A binder to this site on Hfq, an RNA-binding protein from Microvirga, had to cover exposed aliphatic and aromatic side chains while accommodating the acidic and basic residues around them.

Target sequence: MAAEHIPSLQDAFLHYLRENKIPVLMFLANGVRLQGYIRSFDKFSIQLARGDSSQVVFKHAISAINPEDDMQLTGPTGES

The starting design was an antibody Fv: VH: QVQLQQSGAELVRPGTSVKVSCKASGYVSKYAGMQWIKQRPGQGLEWIGVIVPAFDVIDYNANFKGKATLTADKSSSIVYMQLSSLTSDDSAVYFCARTRNFWDMAFVYWGQGTTLTVSS VL: DVVMTQTPLSLPVSLGDQASISCSSSQSILNDFGQTNLHWYLQKPGQSPKLLIYKVSNRASGVPDRFSGSGSGTYFTLKISRVEAEDLGVYFCSQYTDGPVTFGGGTKLEIK

Predicted complex (target, then binder):
């Protein structure tokens, strides 16, 4: 039996952010920035919560997720 | 500016172990982790693995499981790679490296390399 | 694991020439976020690799605009419009999806 599925490093990152309710800055491919925390996610999408509301963002629309507890944030395109 | 300083060259005998260090200076994301890459002459580059102390995550290339052990001293920004049961195939230059962010595994910052020579 | 195949292995040029180096992957490297993490590095003798291009076509900080990257699917190209002496060395591509990072075998750009 036996190989268990080992989550990718990206999955481990998303699990950590969700479990610890780390605030994130999410950069979308169209240049929009969203702030919130990860409430849930699956293979295709991430539910980002802000205050009393939330939205589902499809992974292919996301260019970066930066935890806000990191004092020095870096963007994937140099837009930080 | 970010700099990665590696420990010096090692000349060791087969069957022993060695521990290589990499110290980060300058400010980088704690989520970026520290990567390790092996370069043998004429063999190109091989990714060994990554340690991400913020997540308590270590991920190895399957080819290096049981050969490499990654550890970190969170208080000092130093990470270590231990190579065990050394053979001549382990003779190489070893680099530590970091990404600018977690998502793309683009290695922006590189250590100077540590040359390991395994000689009988 | 994804195998990256670089061509040519050696590329002799004269200064001022245009150069083109290609990299192909054994399978699609499009990740769940719709991104293609295909990167290019230059390594000069005795030095660490230096990132040139990330995510197919984005120049890293400080990289001159004579370097450009392109491609999609499983085939990718690095072009240098006018080769200068500082461009000589070994070029590597790399990829990341959900398994180990893997590198191409390298292309040596050298003087004819």
């Amino acid at each position: 039996m036996a190989a268990e599925h080992i989550p990718s490093l990206q999955d481990a990152f998303l699990h950590y952010l969700r479990e610890n309710k780390i605030p994130v800055l999410m950069f979308l491919a169209n240049g929009v920035r969203l702030q919130g925390y990860i409430r849930s996610f699956d293979k295709f999408s991430i539910q980002l919560a802000r205050g009393d509301s939330s939205q589902v963002v499809f992974k292919h629309a996301i260019s970066a997720i930066n935890p806000e507890d990191d004092m020095q944030l870096t963007g994937p395109t140099g837009e930080s | 500016q970010v700099q990665l300083q590696q420990s010096g060259a090692e000349l060791v005998r087969p069957g022993t172990s060695v521990k290589v260090s990499c110290k980060a200076s300058g400010y980088v994301s704690k989520y970026a982790g520290m990567q390790w890459i092996k370069q043998r002459p004429g063999q190109g580059l091989e990714w060994i693995g990554v340690i991400v102390p913020a997540f308590d995550v270590i991920d190895y290339n399957a080819n290096f499981k049981g050969k490499a052990t990654l550890t970190a001293d969170k208080s000092s920004s130093i990470v270590y790679m231990q190579l065990s049961s050394l053979t001549s195939d382990d003779s190489a230059v070893y680099f530590c490296a970091r990404t600018r962010n977690f998502w793309d595994m683009a290695f922006v910052y590189w250590g100077q390399g540590t040359t390991l020579t395994v000689s009988s | 694991d994804v195998v990256m195949t670089q061509t040519p292995l050696s590329l002799p040029v004269s200064l001022g020439d245009q150069a083109s180096i290609s990299c192909s992957s054994s399978q699609s490297i499009l990740n769940d976020f719709g991104q293609t993490n295909l990167h290019w590095y230059l390594q000069k003798p005795g030095q660490s690799p230096k990132l040139l291009i990330y995510k197919v076509s984005n120049r890293a900080s400080g990289v001159p605009d004579r370097f450009s990257g392109s491609g999609s699917g499983t085939y990718f190209t690095l072009k240098i419009s006018r080769v200068e002496a500082e461009d000589l060395g070994v070029y590597f591509c790399s990829q990341y999806t959900d398994g180990p990072v893997t590198f191409g075998g390298g292309t040596k750009l050298e003087i004819k």

Structures and changes in binding alike came from computation, and none was measured. Numbering is sequential along each chain. Binder residues are labelled heavy or light, and unlabelled residues belong to the target. At the start, the heavy chain covered L9, F13 and Y16 and reached the acidic pair D69 and D70, while light CDR-L1 lay against K43, K59 and I62. Each variant was made from, and compared with, the current lead.

Heavy Y31R with light Y54F was predicted to weaken binding greatly. Heavy Y31, in CDR-H1, had rested against F13, Y16, P67, D69 and D70 and hydrogen-bonded to D69, while light Y54, in the framework, had touched P76 and T77. The variant could not be placed reliably on the target, so its contacts were unknown and neither swap could be singled out.

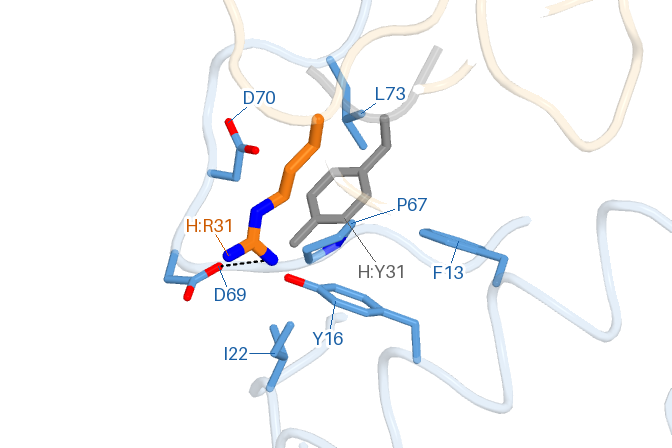
Heavy Y31R is shown near F13, Y16, P67, D69 and D70, with the old side chain gray, the new one orange and target residues blue. Throughout, dashed lines are the polar contacts of just the one model drawn; the text counts only contacts that most of the models share.

A variant combining heavy Y31D and heavy F55I was much less likely to bind, by the model. Heavy F55, in CDR-H2, had lain on F13 and Y16. Again no dependable structure emerged. Aspartate at heavy 31 would have removed a ring and brought negative charge toward D69 and D70, a plausible but untested explanation.

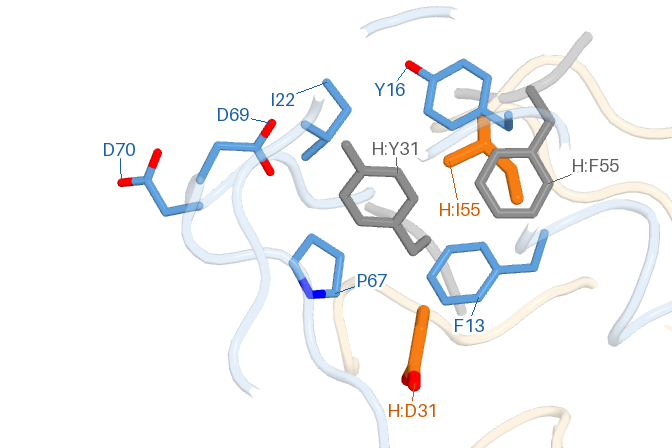
Heavy Y31D and heavy F55I are shown with F13, Y16, P67, D69 and D70.

Heavy F102I together with light F33Y was predicted to strengthen binding, and this variant became the current lead. In CDR-H3, isoleucine kept the phenylalanine's hydrophobic contacts with L9 and F13. In CDR-L1, tyrosine stayed against K59 and I62 but gave up Q10 and I46. Elsewhere, heavy F55 gained contact with A12, and heavy R100 with E79. The benefit could not be assigned to either swap alone.

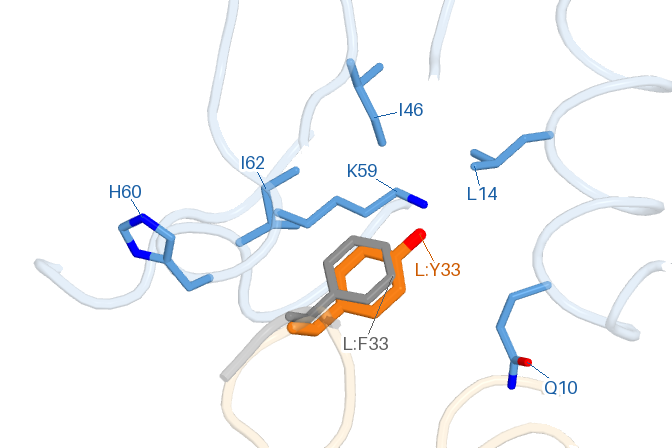
Light F33Y is shown with Q10, I46, K59 and I62.

Light A60Y left predicted binding essentially unchanged and was not retained. Neither alanine nor tyrosine at this CDR-L2 position touched the target consistently, so the added ring apparently had nothing to settle against.

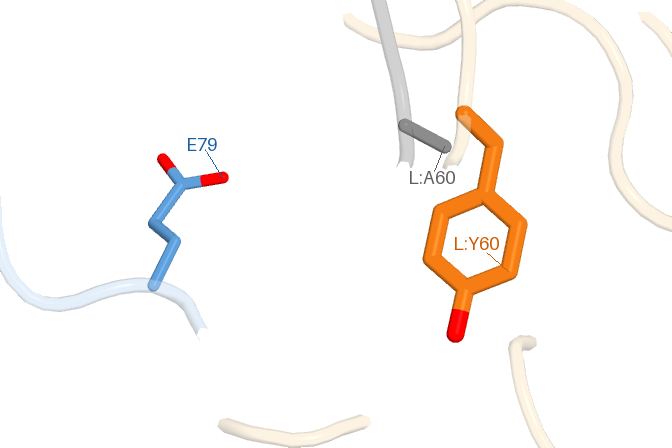
Light A60Y is shown with E79.

With light Y33R, the design became far less likely to bind, by the model. Arginine still touched K59 and formed a hydrogen bond to Q10, but lost I62. The binder shifted, separating heavy R100 from E79 and heavy M105 from L9. A flexible cation beside a lysine was probably a poor substitute for an aromatic ring.

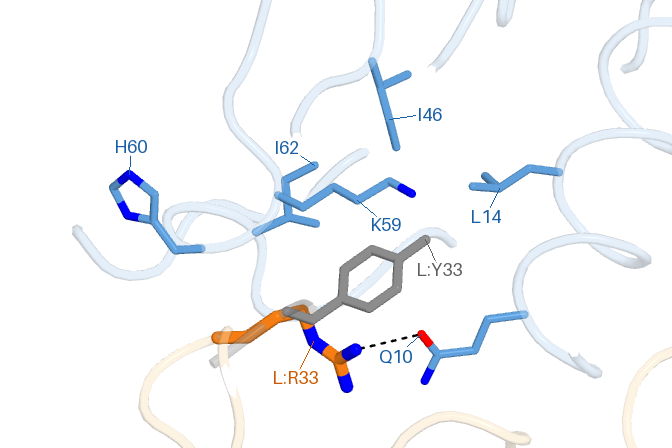
Light Y33R is shown with Q10, K59, H60 and I62.

Heavy F55I, made alone, was predicted to strengthen binding and joined the current lead. Phenylalanine had touched L9, A12, F13 and Y16, whereas isoleucine touched only Y16. The contacts did not explain the gain, although a smaller hydrophobic group may have fitted this helix more comfortably. The result also pointed to heavy Y31D as the likely liability in the earlier pair.

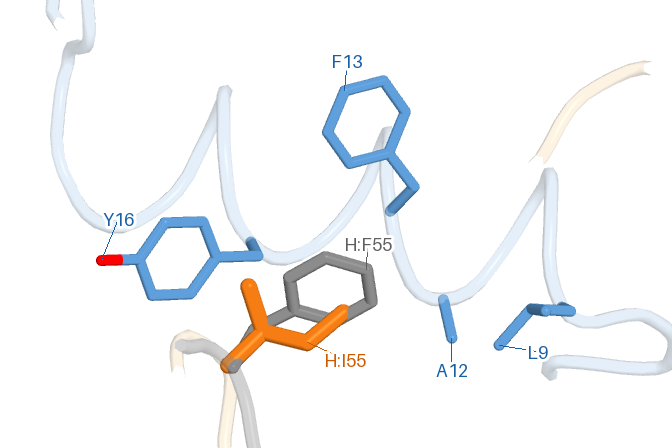
Heavy F55I is shown with L9, A12, F13 and Y16.

A large predicted weakening of binding followed light Y33V. In the current lead the tyrosine touched only K59, and valine did the same. However, the binder moved: heavy M105 left L9, while heavy I102 met Q10 and light D32 packed against K43. The ring may have helped set the binder's orientation in a way that a short, branched side chain could not.

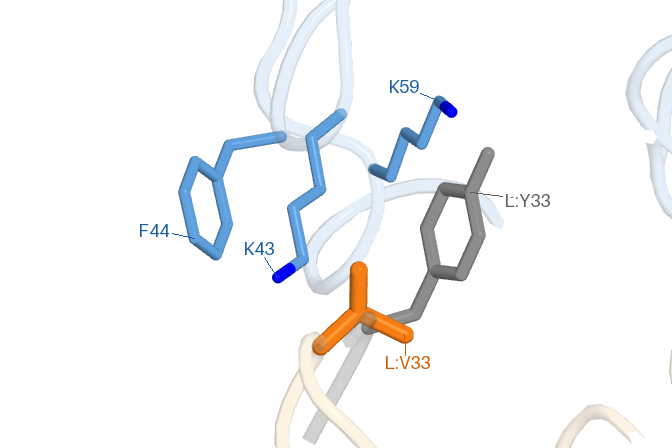
Light Y33V is shown with K43, F44 and K59, with the old binder laid onto the new pose.

Heavy Y31M was also predicted to weaken binding sharply. Methionine kept F13 but lost Y16, P67, D69 and D70, including the hydrogen bond to D69. A new hydrogen bond from light Y96 to Q10 did not compensate. Hydrophobicity alone seemed insufficient where tyrosine had offered both a broad face and a hydroxyl.

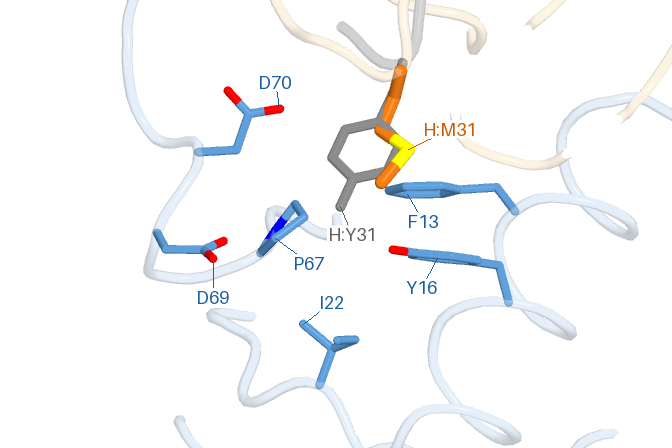
Heavy Y31M is shown with F13, Y16, P67, D69 and D70.

Pairing heavy K30Y with light Y33I gave a variant much less likely to bind, by the model. In CDR-H1, tyrosine preserved the backbone hydrogen bond to D70 but could not replace the lysine's salt bridge with D69. Isoleucine at light 33 still touched K59. The binding orientation changed, and heavy Y27 lost a hydrogen bond to D70, while heavy I102 and light Y96 gained hydrogen bonds to Q10. Loss of the charge, the ring or both could have been responsible.

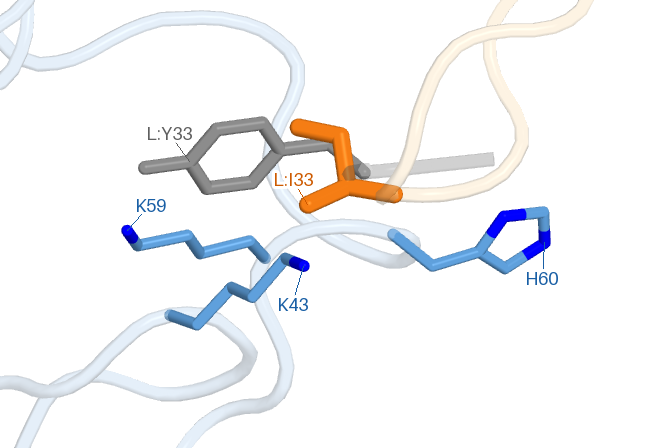
Light Y33I is shown with K43, K59 and H60, with the old binder superposed on the new pose.

For heavy Y31I, the prediction was again much weaker binding. Isoleucine held F13 and P67 but not Y16, D69 or D70. Light Y33 regained I62 and light Q35 bonded to the S63 backbone, without offsetting the loss. Like methionine, isoleucine appeared unable to span both the hydrophobic patch and its acidic edge.

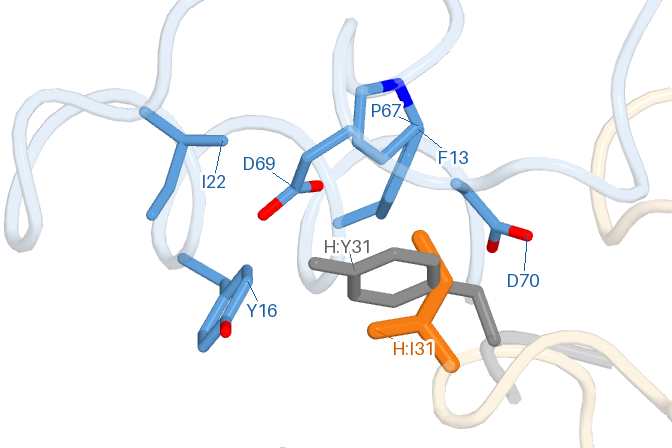
Heavy Y31I is shown with F13, Y16, P67, D69 and D70.

Heavy S29D was predicted to weaken binding, though less severely. This CDR-H1 serine had hydrogen-bonded to D70, and aspartate instead placed one carboxylate close to another. The lost bond and the repulsion together offered a likely explanation.

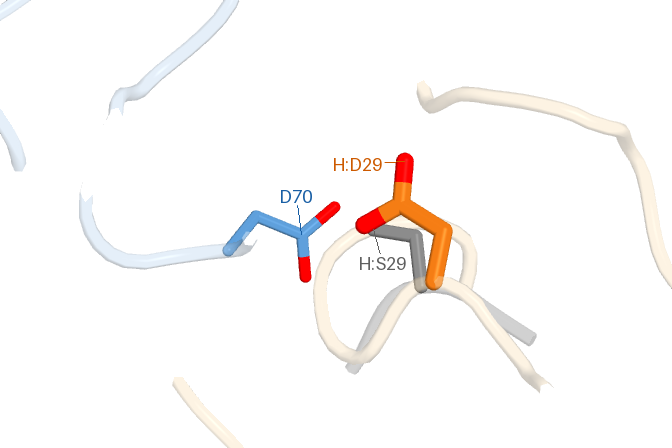
Heavy S29D is shown with D70.

Heavy W103Q made the design more likely to bind, by the model, and was carried into the current lead. The CDR-H3 tryptophan had packed against Q10, F13, L14 and I65, with a backbone hydrogen bond to Q10. Glutamine kept only F13 among these packing partners but hydrogen-bonded to the I65 backbone. Heavy I102 now made a backbone hydrogen bond to Q10, light Y33 reached I62, and light Q35 bonded to the S63 backbone. The slimmer, polar side chain may have satisfied the strand's backbone while letting neighbouring loops sit closer.

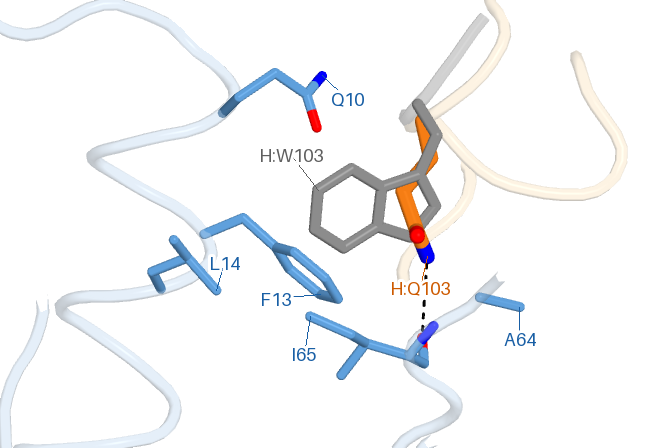
Heavy W103Q is shown with Q10, F13, L14 and I65.

Light G34L had no appreciable effect on predicted binding and was set aside. Glycine in this CDR-L1 position had only grazed H60, whereas leucine packed against it. The added contact evidently brought little net benefit.

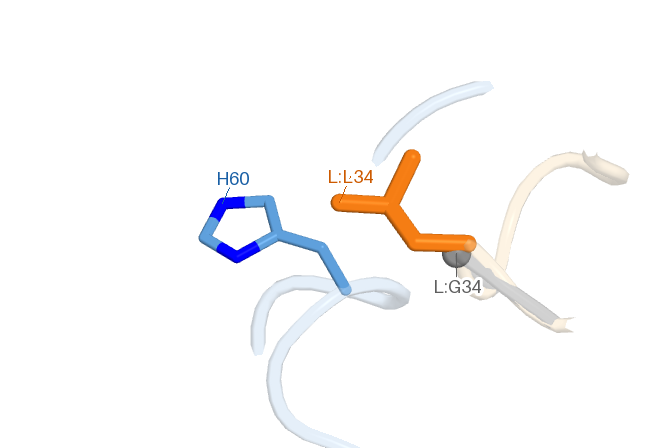
Light G34L is shown with H60.

Combining light G34L with light T97S produced a variant about as likely to bind as the current lead, by the model. Leucine again lay against H60, and neither threonine nor serine at light 97, in CDR-L3, had a lasting target contact. The pair was not kept.

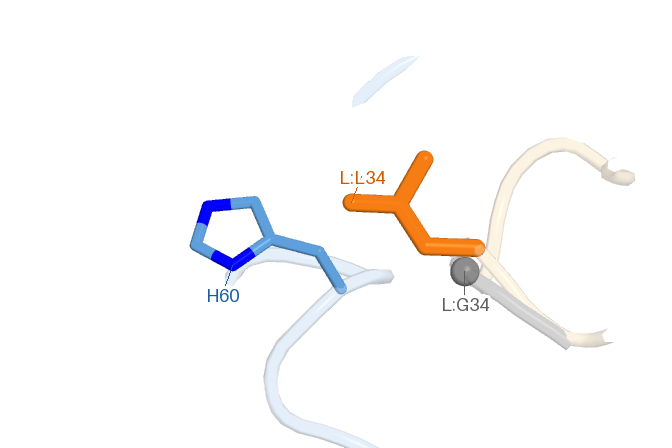
Light G34L is shown beside H60.

Light T97S alone was likewise neutral in the prediction and was not adopted. It removed a methyl group from a residue that did not steadily engage the target.

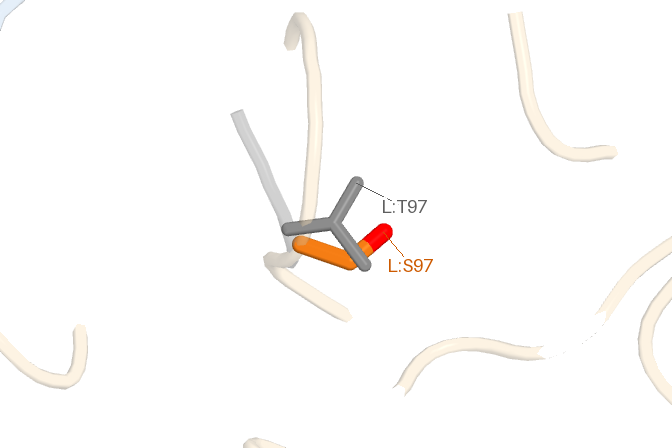
Light T97S is shown, with no target residue close enough to be drawn.

Light Y33E was predicted to weaken binding substantially. Glutamate stayed against K59, formed a salt bridge with it and made a backbone-to-backbone hydrogen bond with H60, but lost I62. The heavy V57 contact with A12 also disappeared, as did the hydrogen bonds from heavy I102 to Q10 and from light Q35 to S63, while light D32 packed against K43. Even a complementary charge seemed unable to replace the ring's support of the wider interface.

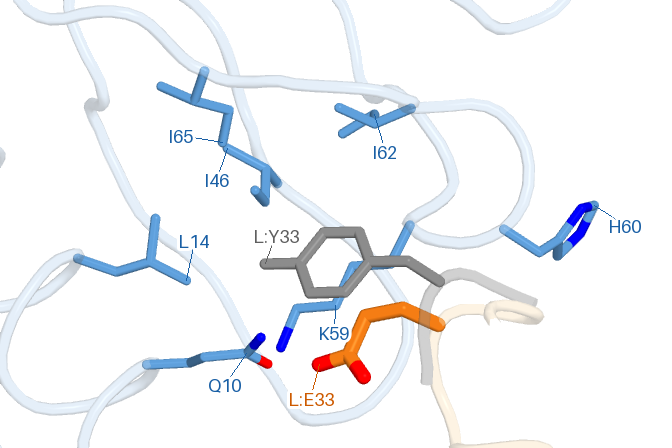
Light Y33E is shown with Q10, K59, H60 and I62.

Heavy T99G left the modelled likelihood of binding about the same, and the current lead stood. Neither residue at this CDR-H3 position made persistent contact with the target, consistent with the lack of effect.

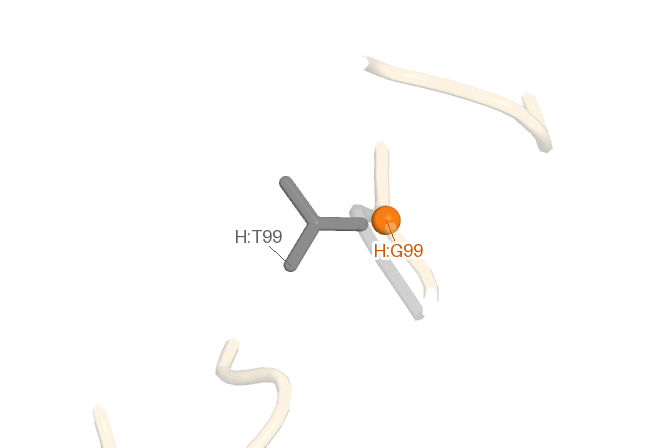
Heavy T99G is shown, with no target residue near enough to be drawn.

The best design overall carried heavy F55I, heavy F102I, heavy W103Q and light F33Y. It had a confidently predicted interface and was far more likely to bind than the starting design, by the model.

Final sequence: VH: QVQLQQSGAELVRPGTSVKVSCKASGYVSKYAGMQWIKQRPGQGLEWIGVIVPAIDVIDYNANFKGKATLTADKSSSIVYMQLSSLTSDDSAVYFCARTRNIQDMAFVYWGQGTTLTVSS VL: DVVMTQTPLSLPVSLGDQASISCSSSQSILNDYGQTNLHWYLQKPGQSPKLLIYKVSNRASGVPDRFSGSGSGTYFTLKISRVEAEDLGVYFCSQYTDGPVTFGGGTKLEIK

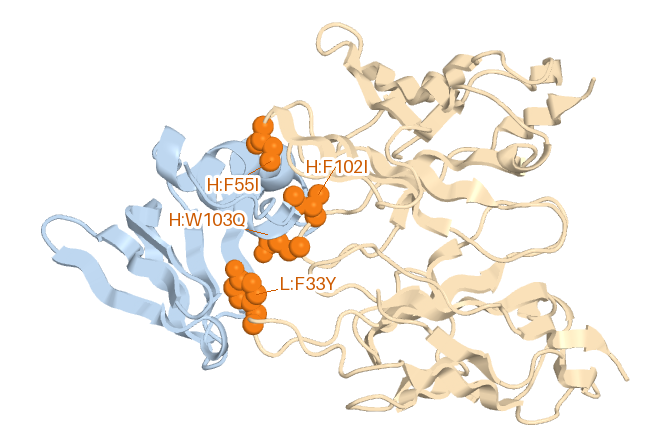
The final complex is shown with the target pale blue, the binder pale orange and side chains that differ from the start as orange spheres.

The predictions favored two aromatic anchors. Heavy 31 did best as tyrosine, covering F13, Y16 and P67 while hydrogen-bonding to D69. Light 33 was best served by a ring against K59 and I62, and every variant with an aliphatic or charged residue there fared much worse. Between these anchors, moderate size was favored: isoleucine at heavy 55 against F13 and Y16, and glutamine at heavy 103 bonding to the I65 backbone. Isoleucine also suited heavy 102, against L9 and F13, although it was never tested alone.

Around this core, the favored design matched the target's polar groups, with heavy S29 bonding to D70, heavy K30 pairing with D69, light D32 with K43 and K59, and light Q35 with the S63 backbone. The predictions argued against placing negative charge beside D70 or trading either anchor for a new polar contact, and showed little to gain from leucine against H60 or from swaps at positions that did not touch the target.